Target, a flagellar brake protein from Betaproteobacteria: MTAPRIAHGVTLDLQFSHLDPARRMRARLIGLYEGQGLIVTAPLEGRQPGLVREGDELVARYIAGRNICAFQVRVLRVATLPYRHVHLSYPERIEETAVRDAERVSVDIPAQIRPAPDAEAVSATISDLSATGAMIRSPVSLGATDAEVTLEFEASFGGQPQTLQVGAIVRNERTASLPDGSQQFLHGVRFKQLEAQQEMFLRGFVFETIALGRS

Starting design, a 93-residue minibinder: MKKKINEKEIKKALEKHYNLLEKLQKEVSKKDPERGKILGRMLNLFAEFIEKDPKVFKKFKKKEQKELAKFFIFFEKFLKKLLKKLKKKKKKK

Computed backbone of the complex, before any changes:
Amino acid sequence: MTAPRIAHGVTLDLQFSHLDPARRMRARLIGLYEGQGLIVTAPLEGRQPGLVREGDELVARYIAGRNICAFQVRVLRVATLPYRHVHLSYPERIEETAVRDAERVSVDIPAQIRPAPDAEAVSATISDLSATGAMIRSPVSLGATDAEVTLEFEASFGGQPQTLQVGAIVRNERTASLPDGSQQFLHGVRFKQLEAQQEMFLRGFVFETIALGRS
Amino acid sequence: MKKKINEKEIKKALEKHYNLLEKLQKEVSKKDPERGKILGRMLNLFAEFIEKDPKVFKKFKKKEQKELAKFFIFFEKFLKKLLKKLKKKKKKK
């Protein structure tokens, strides 16, 4: 298997295999010698030097398009002359993983769903939410897979409530019978054509929810 | 003032946001390593947003560019406020 081309100057996110998984270091790729090793700039943790030692085992990650590429390396040498740089082993494999679905948070947000542009809105509830999609509980079917709908809902981020109106595509539908014999529909939807500010707002909302431990 | 946001200013703002998010991730990780891992994965996705196509901002209309500039300022203020809020929760322990 041929390793994917790693571009000069790409930023590598470095993490120790056996240390706190939240600890992260960044370095830039200076160069490579196929089969022998990689050379990177001195790793930084924030603005501080990231301490590495010869023999340390690291997982390196970088982004190529919509893929996160990851590989294991070992620190071969930490050099200080003529400038600080680090020699890493040459990766035997680079694993490419498509960017996973955005993190989801449990919510209970009232929403108005329009199954078609001229249709009457259906009152429903968003039960989980991410930057890329939502799970919706509805008293009626919102449509089959690939149906296009419009969602309108309010979410707060940084203490600022904002009403979002976004288009979405139905990805699945499940039904459940309630104790009274009526039906409840569960739809997974993926947002389409989000504006950049809508995407950043949703990412901020999810970040805030996770950071504060709301669940 | 009719100041345009150019590509360099947008990337600089996003890098500033990334640094604040990294500090937030560290603070959360001190108390809850599992939430720290989740925020770490979200940092990777945010880095992808930054590194994607900086020229994509030129595809937006000028009105949309102005709204993005306002959002970047708001987002920076939000991240600083959230960082302060997380440090206050430490005092209750």
């Amino acid at each position: 298997m041929t390793a994917p081309r790693i571009a000069h100057g790409v930023t590598l996110d470095l993490q120790f295999s056996h240390l706190d998984p939240a600890r992260r270091m960044r370095a830039r790729l200076i160069g490579l010698y196929e089969g022998q090793g990689l050379i990177v700039t001195a790793p930084l943790e924030g603005r501080q030097p990231g301490l590495v030692r010869e023999g340390d085992e690291l997982v390196a990650r970088y982004i190529a398009g919509r893929n996160i590429c990851a590989f294991q390396v070992r620190v071969l040498r930490v050099a200080t002359l003529p400038y600080r740089h680090v020699h890493l082993s040459y990766p035997e494999r680079i694993e490419e993983t498509a960017v996973r679905d955005a993190e989801r948070v449990s919510v209970d947000i009232p929403a108005q769903i329009r199954p078609a542009p001229d249709a009457e809105a259906v009152s429903a509830t968003i039960s989980d939410l991410s930057a890329t999609g939502a799970m919706i509980r509805s008293p009626v079917s919102l449509g089959a897979t690939d149906a296009e709908v419009t969602l309108e809902f309010e979410a707060s981020f940084g203490g600022q409530p904002q009403t979002l109106q976004v288009g979405a595509i139905v990805r699945n539908e499940r039904t459940a019978s309630l104790p009274d014999g009526s039906q409840q529909f569960l739809h997974g939807v993926r947002f389409k054509q989000l504006e950049a500010q809508q995407e950043m707002f949703l990412r901020g909302f999810v970040f805030e929810t996770i950071a504060l431990g709301r669940s | 003032m009719k100041k345009k946001i150019n590509e360099k200013e947008i990337k600089k703002a996003l890098e500033k946001h990334y640094n604040l998010l990294e500090k937030l991730q560290k603070e959360v990780s001190k108390k809850d390593p599992e939430r720290g891992k989740i925020l770490g994965r979200m940092l990777n996705l945010f880095a992808e947003f930054i590194e994607k196509d900086p020229k994509v901002f030129k595809k937006f209309k000028k009105k949309e560019q102005k709204e993005l500039a306002k959002f970047f300022i708001f987002f920076e203020k939000f991240l600083k406020k959230l960082l302060k809020k997380l440090k206050k929760k430490k005092k209750k322990k």

The site centers on a target helix carrying the nonpolar Met200, Phe207, Ile210, Ala211 and Leu212, with the target's Glu103 to one side and Phe157 to the other. All three binder helices contribute contacts. Every structure and binding outcome here comes from computation rather than measurement. Each trial modifies the incumbent, the best design so far.

Trial 1 changes Arg35 to His in the binder's second helix. The arginine hydrogen-bonds to the backbone of target Ile210 and Ala211 and rests against Ile210 and Gly213. The variant ranks far worse, and no reliable binding mode emerges. Histidine may be too short to engage the end of the target helix as arginine does.

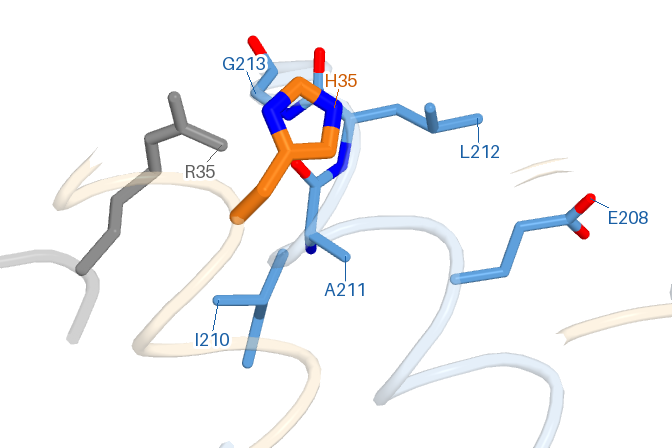
Arg35 (gray) to His (orange), overlaid on the earlier pose, with target Ile210, Ala211 and Gly213 in blue. Here and below, any dashes link polar atoms that lie close in one sampled model; the text follows the consensus of the predictions, so the two can differ.

Trial 2 changes Leu24 to Ile in the first helix, where the leucine has no consistent target contact. The substitution is predicted to stabilize the complex and joins the incumbent. Ile24 meets target Phe207, suggesting that branching closer to the backbone puts nonpolar surface within reach of the ring.

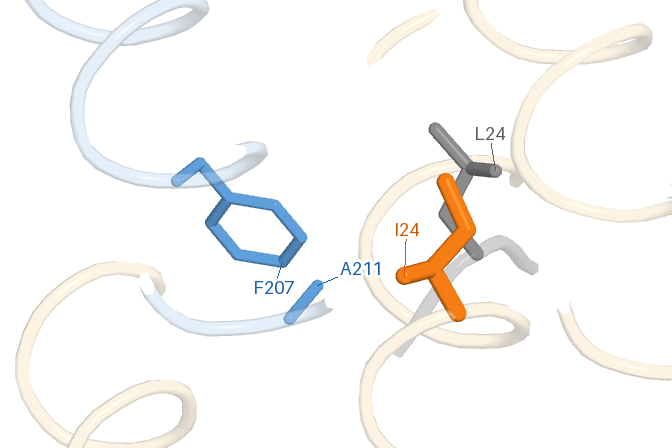
Leu24 to Ile, with target Phe207 and Ala211.

Trial 3 combines Ile24 to Ser with two third-helix substitutions, Phe74 to Ile and Leu82 to Gln. The old residues touch target Phe207, Phe157 (lightly) and Leu212, respectively. The set is predicted to be severely damaging, and the binder cannot be placed with confidence. Loss of nonpolar surface is a plausible cause, though no single substitution can be blamed.

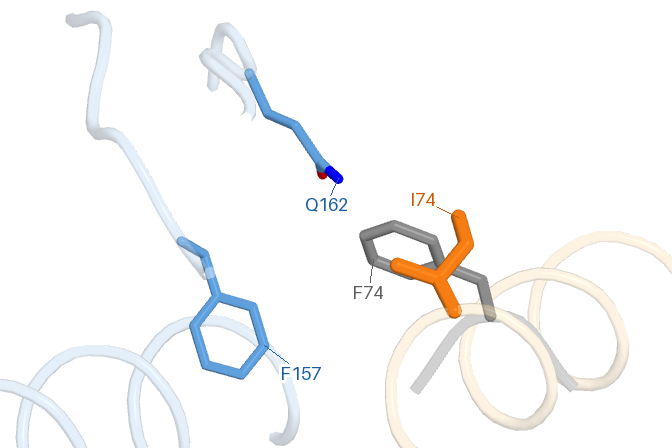
Phe74 to Ile, overlaid on the earlier pose, with target Phe157 and Gln162.

Trial 4 changes Leu14 to Phe in the first helix, and Ile38 to Glu and Leu43 to Phe in the second. Ile38 lies against target Glu103 and Ile210, while the leucines graze target Met200 and Arg24, respectively. The variant ranks worse. Phe14 finds no lasting partner, Phe43 leans on target Arg24, and Glu38 still touches target Ile210 but brings a negative charge near Glu103. Repulsion may contribute, although it is not tested alone.

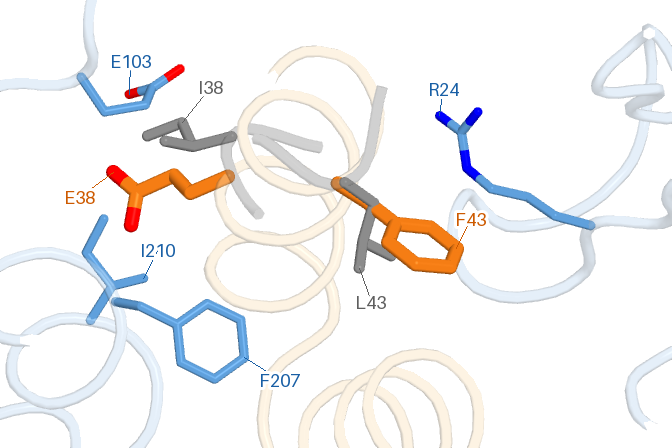
Ile38 to Glu and Leu43 to Phe, with target Arg24, Glu103 and Ile210.

Trial 5 pairs Asn19 to Glu, in the first helix, with Leu82 to Glu. The asparagine brushes target Gly46 and Arg47, and the leucine sits against target Leu212. The pair is predicted to destabilize the complex. Glu19 makes no stable contact, Glu82 lies near the like-charged target Glu208, and binder Lys85 loses target Leu212. Trading a nonpolar contact for repulsion is a likely cost.

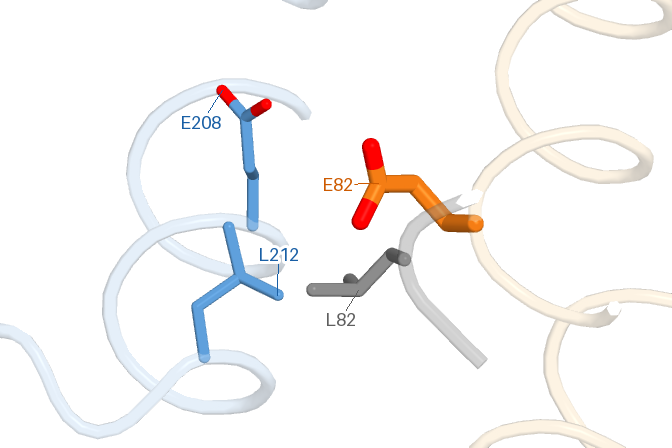
Leu82 to Glu, with target Glu208 and Leu212.

Trial 6 changes Leu39 to Gly, at a second-helix position that contacts target Phe207, Ile210 and Ala211. The result ranks far worse, with no dependable pose. Glycine presumably leaves this hydrophobic patch uncovered and may also loosen the binder helix.

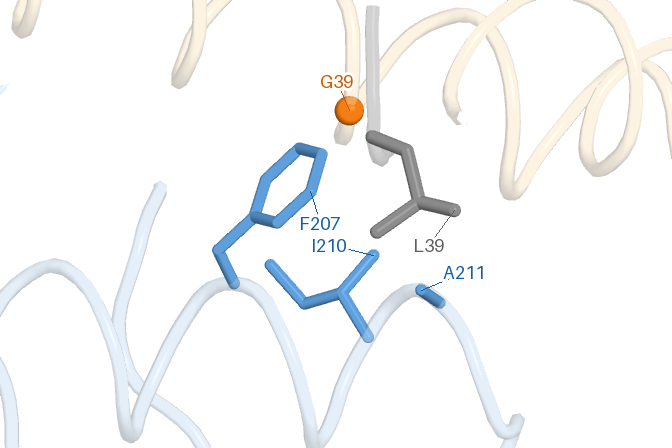
Leu39 to Gly, with target Phe207, Ile210 and Ala211.

Trial 7 combines Arg35 to His with Arg41 to Ala, also in the second helix. Arg35 engages the end of the target helix, and Arg41 forms a salt bridge with target Glu103. The combination is predicted to be damaging. In a shifted pose, His35 keeps packing and a backbone hydrogen bond only with target Ile210, while Ala41 touches target Ile68. The lost polar contacts may explain the decline, but the share due to Ala41 is unknown.

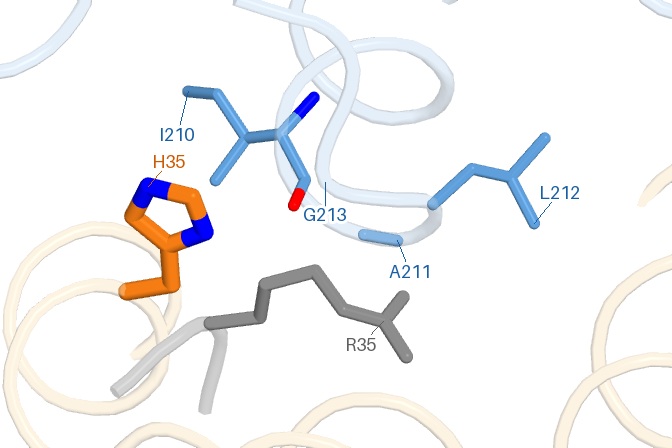
Arg35 to His, with target Ile210 through Gly213.

In trial 8, the substitution is Leu82 to His, at the contact with target Leu212. It is predicted to destabilize the complex greatly, leaving the binder's placement uncertain. A polar ring seems a poor replacement in a leucine-to-leucine contact, consistent with the variants carrying glutamine or glutamate here.

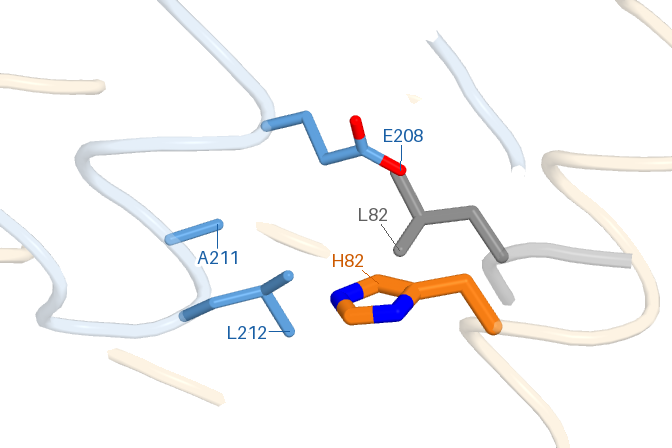
Leu82 to His, with target Glu208, Ala211 and Leu212.

Trial 9 changes Tyr18 to Phe in the first helix, where the tyrosine rests on target Arg26. The substitution is predicted to be tolerated, and the incumbent stays. Phe18 keeps the contact, so the hydroxyl appears dispensable. Elsewhere, binder Phe72 loses target Met200.

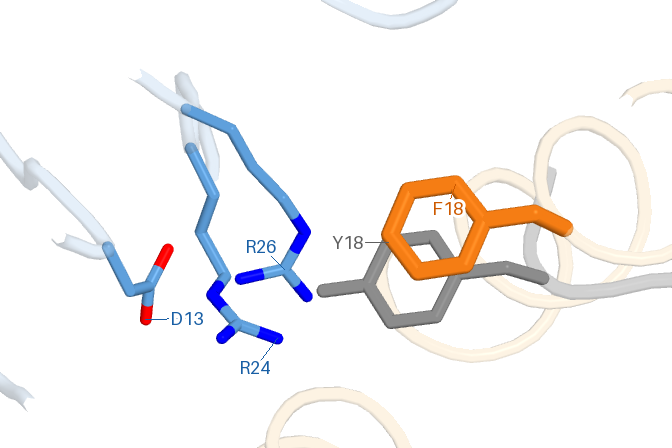
Tyr18 to Phe, with target Asp13, Arg24 and Arg26.

Trial 10 changes Arg35 to Met, replacing the side chain that hydrogen-bonds to the backbone of target Ile210 and Ala211. This variant ranks far worse and yields no trustworthy pose. Methionine is long but uncharged and cannot donate side-chain hydrogen bonds. Taken with the histidine variants, this suggests that both reach and polar character matter here.

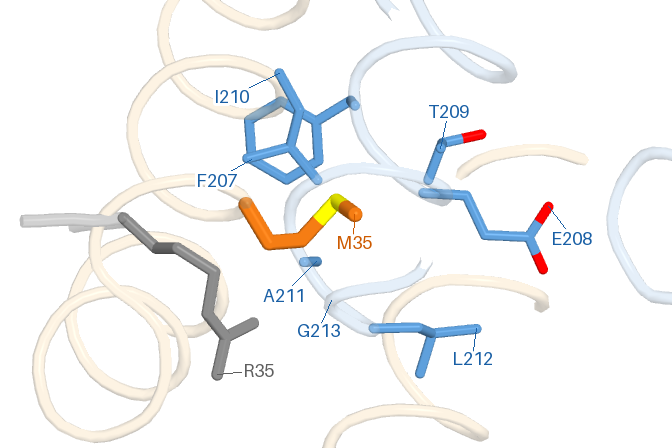
Arg35 to Met, overlaid on the earlier pose, with target Phe207 through Gly213.

Trial 11 changes Glu48 to Gln in the second helix, Phe57 to Met in the following loop and Leu68 to Ile in the third helix. Glu48 touches target Ile63, Leu68 touches target Gln197, and Phe57 has no regular partner. The variant ranks about the same and is not kept. Gln48 retains its contact, Met57 stays unengaged and Ile68 makes a lighter contact, so the interface changes little.

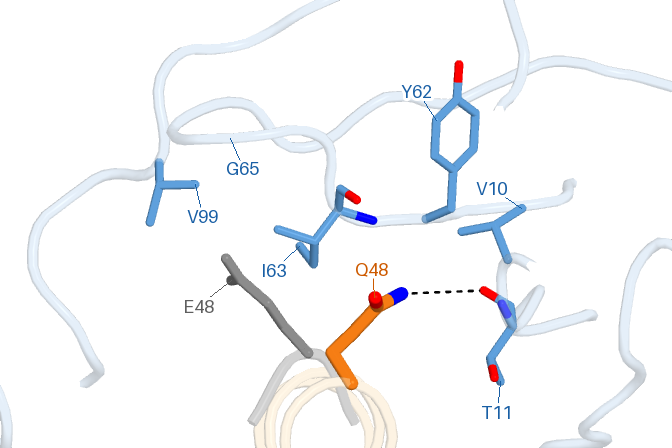
Glu48 to Gln, with target Tyr62, Ile63 and Val99.

Trial 12 changes Ile38 to His, Met42 to Ala and Phe60 to Lys. In the second helix, Ile38 contacts target Glu103 and Ile210, and Met42 contacts target Glu103, Val206 and Phe207. Phe60, in the loop, touches target Ala196. The set is predicted to be advantageous and is carried forward. His38 and Ala42 only skim the target, and Lys60 has no persistent contact. However, binder Arg41 gains packing with target Glu103, and target Arg203 gains a hydrogen bond to the backbone of binder Leu45 and a contact with binder Phe46. Less bulk may let the second helix settle differently, but the three effects cannot be separated.

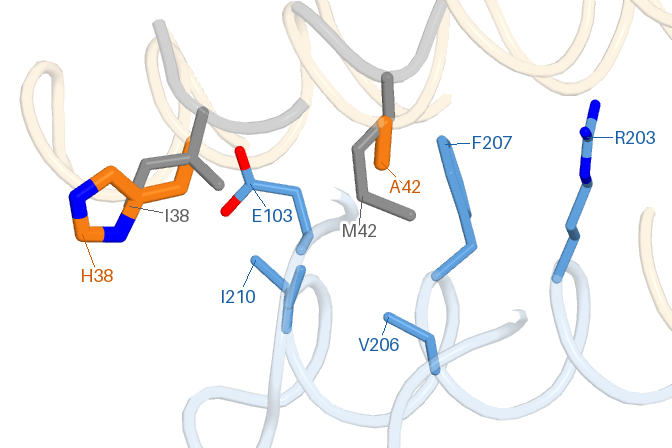
Met42 to Ala and Ile38 to His, with target Glu103, Arg203, Phe207 and Ile210.

Trial 13 pairs Leu45 to Gly, in the second helix, with Lys89 to Leu, in the third. Leu45 touches target Ala102 and hydrogen-bonds through its backbone to target Arg203, while Lys89 has no steady partner. The variant ranks better and becomes the incumbent. Gly45 only grazes target Arg203, and Leu89 remains unengaged. Binder His38 gains a hydrogen bond to the backbone of target Arg104, while binder Phe46, Phe49 and Lys85 lose target Phe207, Ala196 and Leu212, respectively. These mixed changes do not clearly explain the gain.

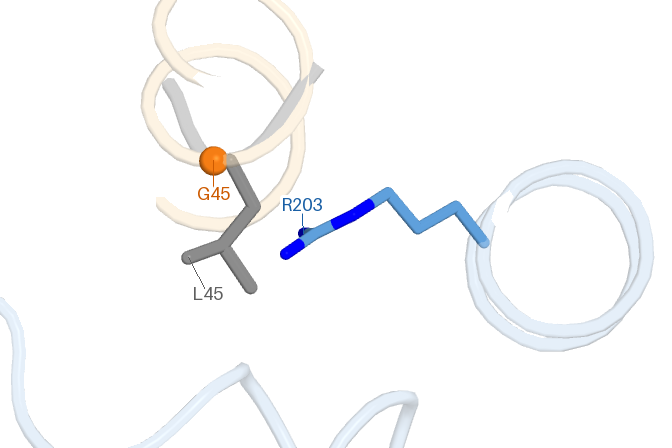
Leu45 to Gly, with the old binder overlaid on the new pose, beside target Arg203.

Trial 14 changes Leu43 to Tyr, where the leucine now lightly touches target Phe207. The substitution is predicted to destabilize the complex. Tyr43 brushes target Arg24 and Phe207, and the pose shifts. Binder Glu15 reaches target Gly46, and binder Arg35 recovers backbone hydrogen bonds that the incumbent has lost. Meanwhile, binder Leu14 and His17 leave target Met200, and binder Val56 leaves target Ala196. The larger ring may tilt the binder away from that end of the site.

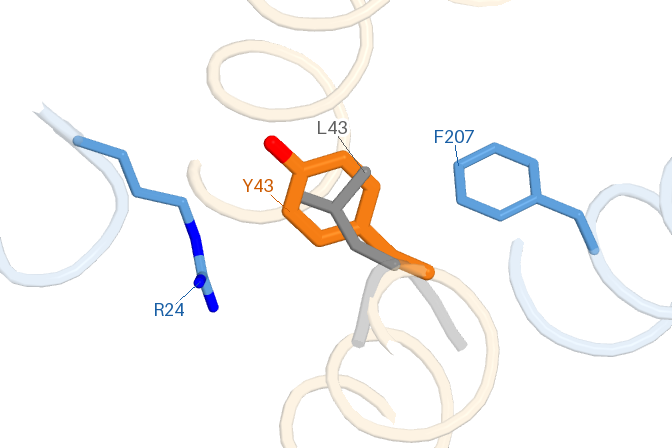
Leu43 to Tyr, with target Arg24 and Phe207.

Trial 15 changes Lys26 to Leu in the first helix. The lysine pairs with target Glu45 in the starting design but has no stable contact in the incumbent. The ranking is essentially unchanged, so the lysine stays. Leu26 reaches target Ala22 and Arg23, contacts that apparently add little.

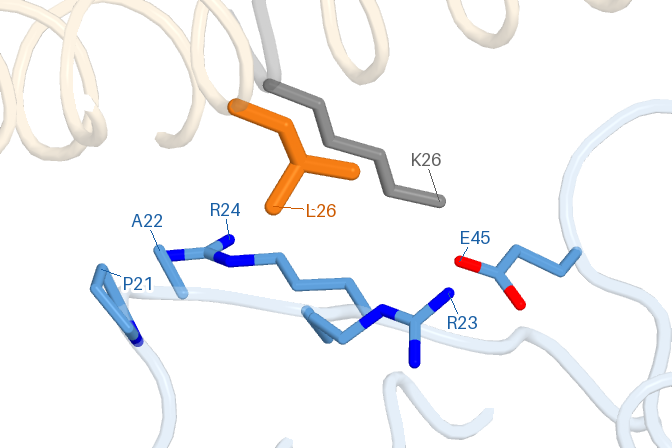
Lys26 to Leu, with target Ala22, Arg23 and Glu45.

Trial 16 changes Lys80 to Pro and Lys85 to Tyr in the third helix. Lys80 has no consistent partner, and Lys85 just reaches target Leu212. The pair is predicted to be damaging. Tyr85 settles against target Leu212, binder Glu64 meets target Glu195, and binder Arg35 regains its hydrogen bonds. However, binder His17 loses target Met200, and binder Val56 and Phe57 lose target Ala196. Proline may distort the helix, though the tyrosine could also be responsible.

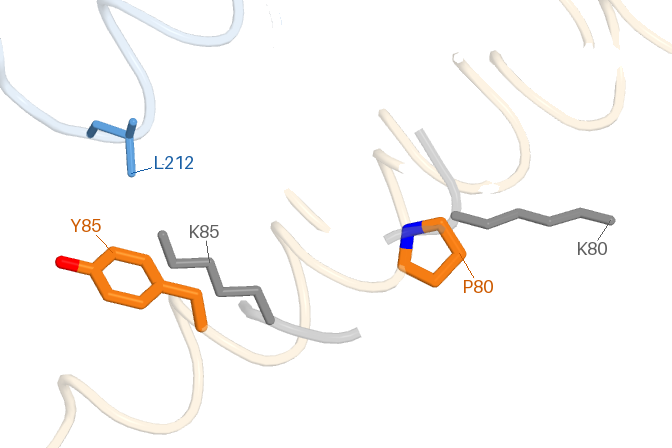
Lys85 to Tyr and Lys80 to Pro, with target Leu212.

Trial 17 combines Tyr18 to Ile with the loop substitution Asp53 to Gln. Neither old residue holds a target contact in the incumbent. The pair is predicted to be tolerated, without enough change to be adopted. Ile18 stays unengaged, and Gln53 grazes target Ala196. New packing by binder Phe46 and Phe49 may offset contacts lost by binder Leu14, His17 and Val56.

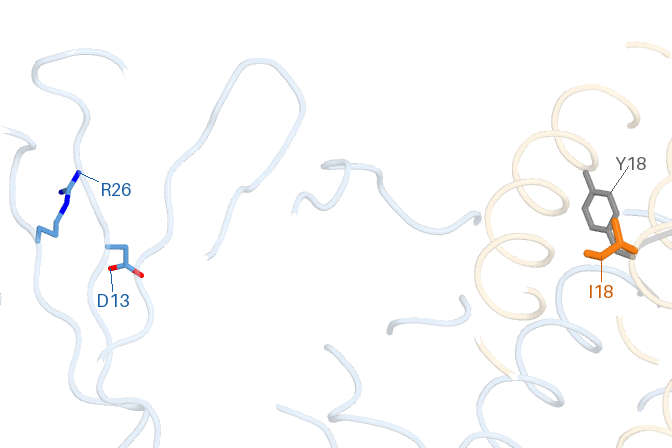
Tyr18 to Ile, with target Asp13 and Arg26.

The best design overall comes from trial 13 and carries Leu24 to Ile, Ile38 to His, Met42 to Ala, Leu45 to Gly, Phe60 to Lys and Lys89 to Leu. It ranks far better than the start, and its interface is predicted with confidence.

Final design: MKKKINEKEIKKALEKHYNLLEKIQKEVSKKDPERGKHLGRALNGFAEFIEKDPKVFKKKKKKEQKELAKFFIFFEKFLKKLLKKLKKLKKKK

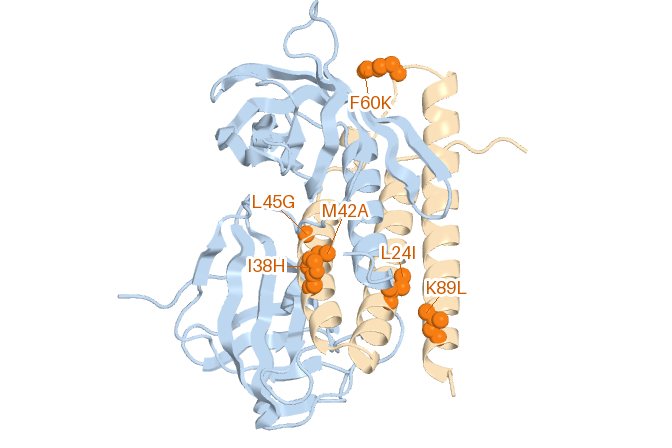
The final complex, with the target in pale blue, the binder in pale orange and side chains that differ from the start as orange spheres.

The predictions favor a binder that covers the target helix with nonpolar side chains. The best-supported positions are Ile24 against target Phe207, Leu39 against target Phe207, Ile210 and Ala211, and Leu82 against target Leu212. In the final model, binder phenylalanines 46, 49, 57, 71, 72 and 75 surround target Met200, and 74, 75 and 78 cover target Phe157, though none is tested alone.

Polar side chains are favored around this core. Arginine is preferred at binder position 35, even though in the final model it only rests against target Ile210 and Gly213. Binder His38 and Arg41 offer target Glu103 a hydrogen bond and a salt bridge, and binder Lys52 and Lys59 pair with target Glu199 and Glu195. Small residues at binder positions 42 and 45 are favored within the combinations tried.

The predictions argue against histidine or methionine at binder position 35, glycine at 39, polar residues at 82 and tyrosine at 43. With less certainty, because the evidence comes from combined substitutions, they also disfavor acidic side chains near target Glu103 or Glu208 and proline within the binder's third helix.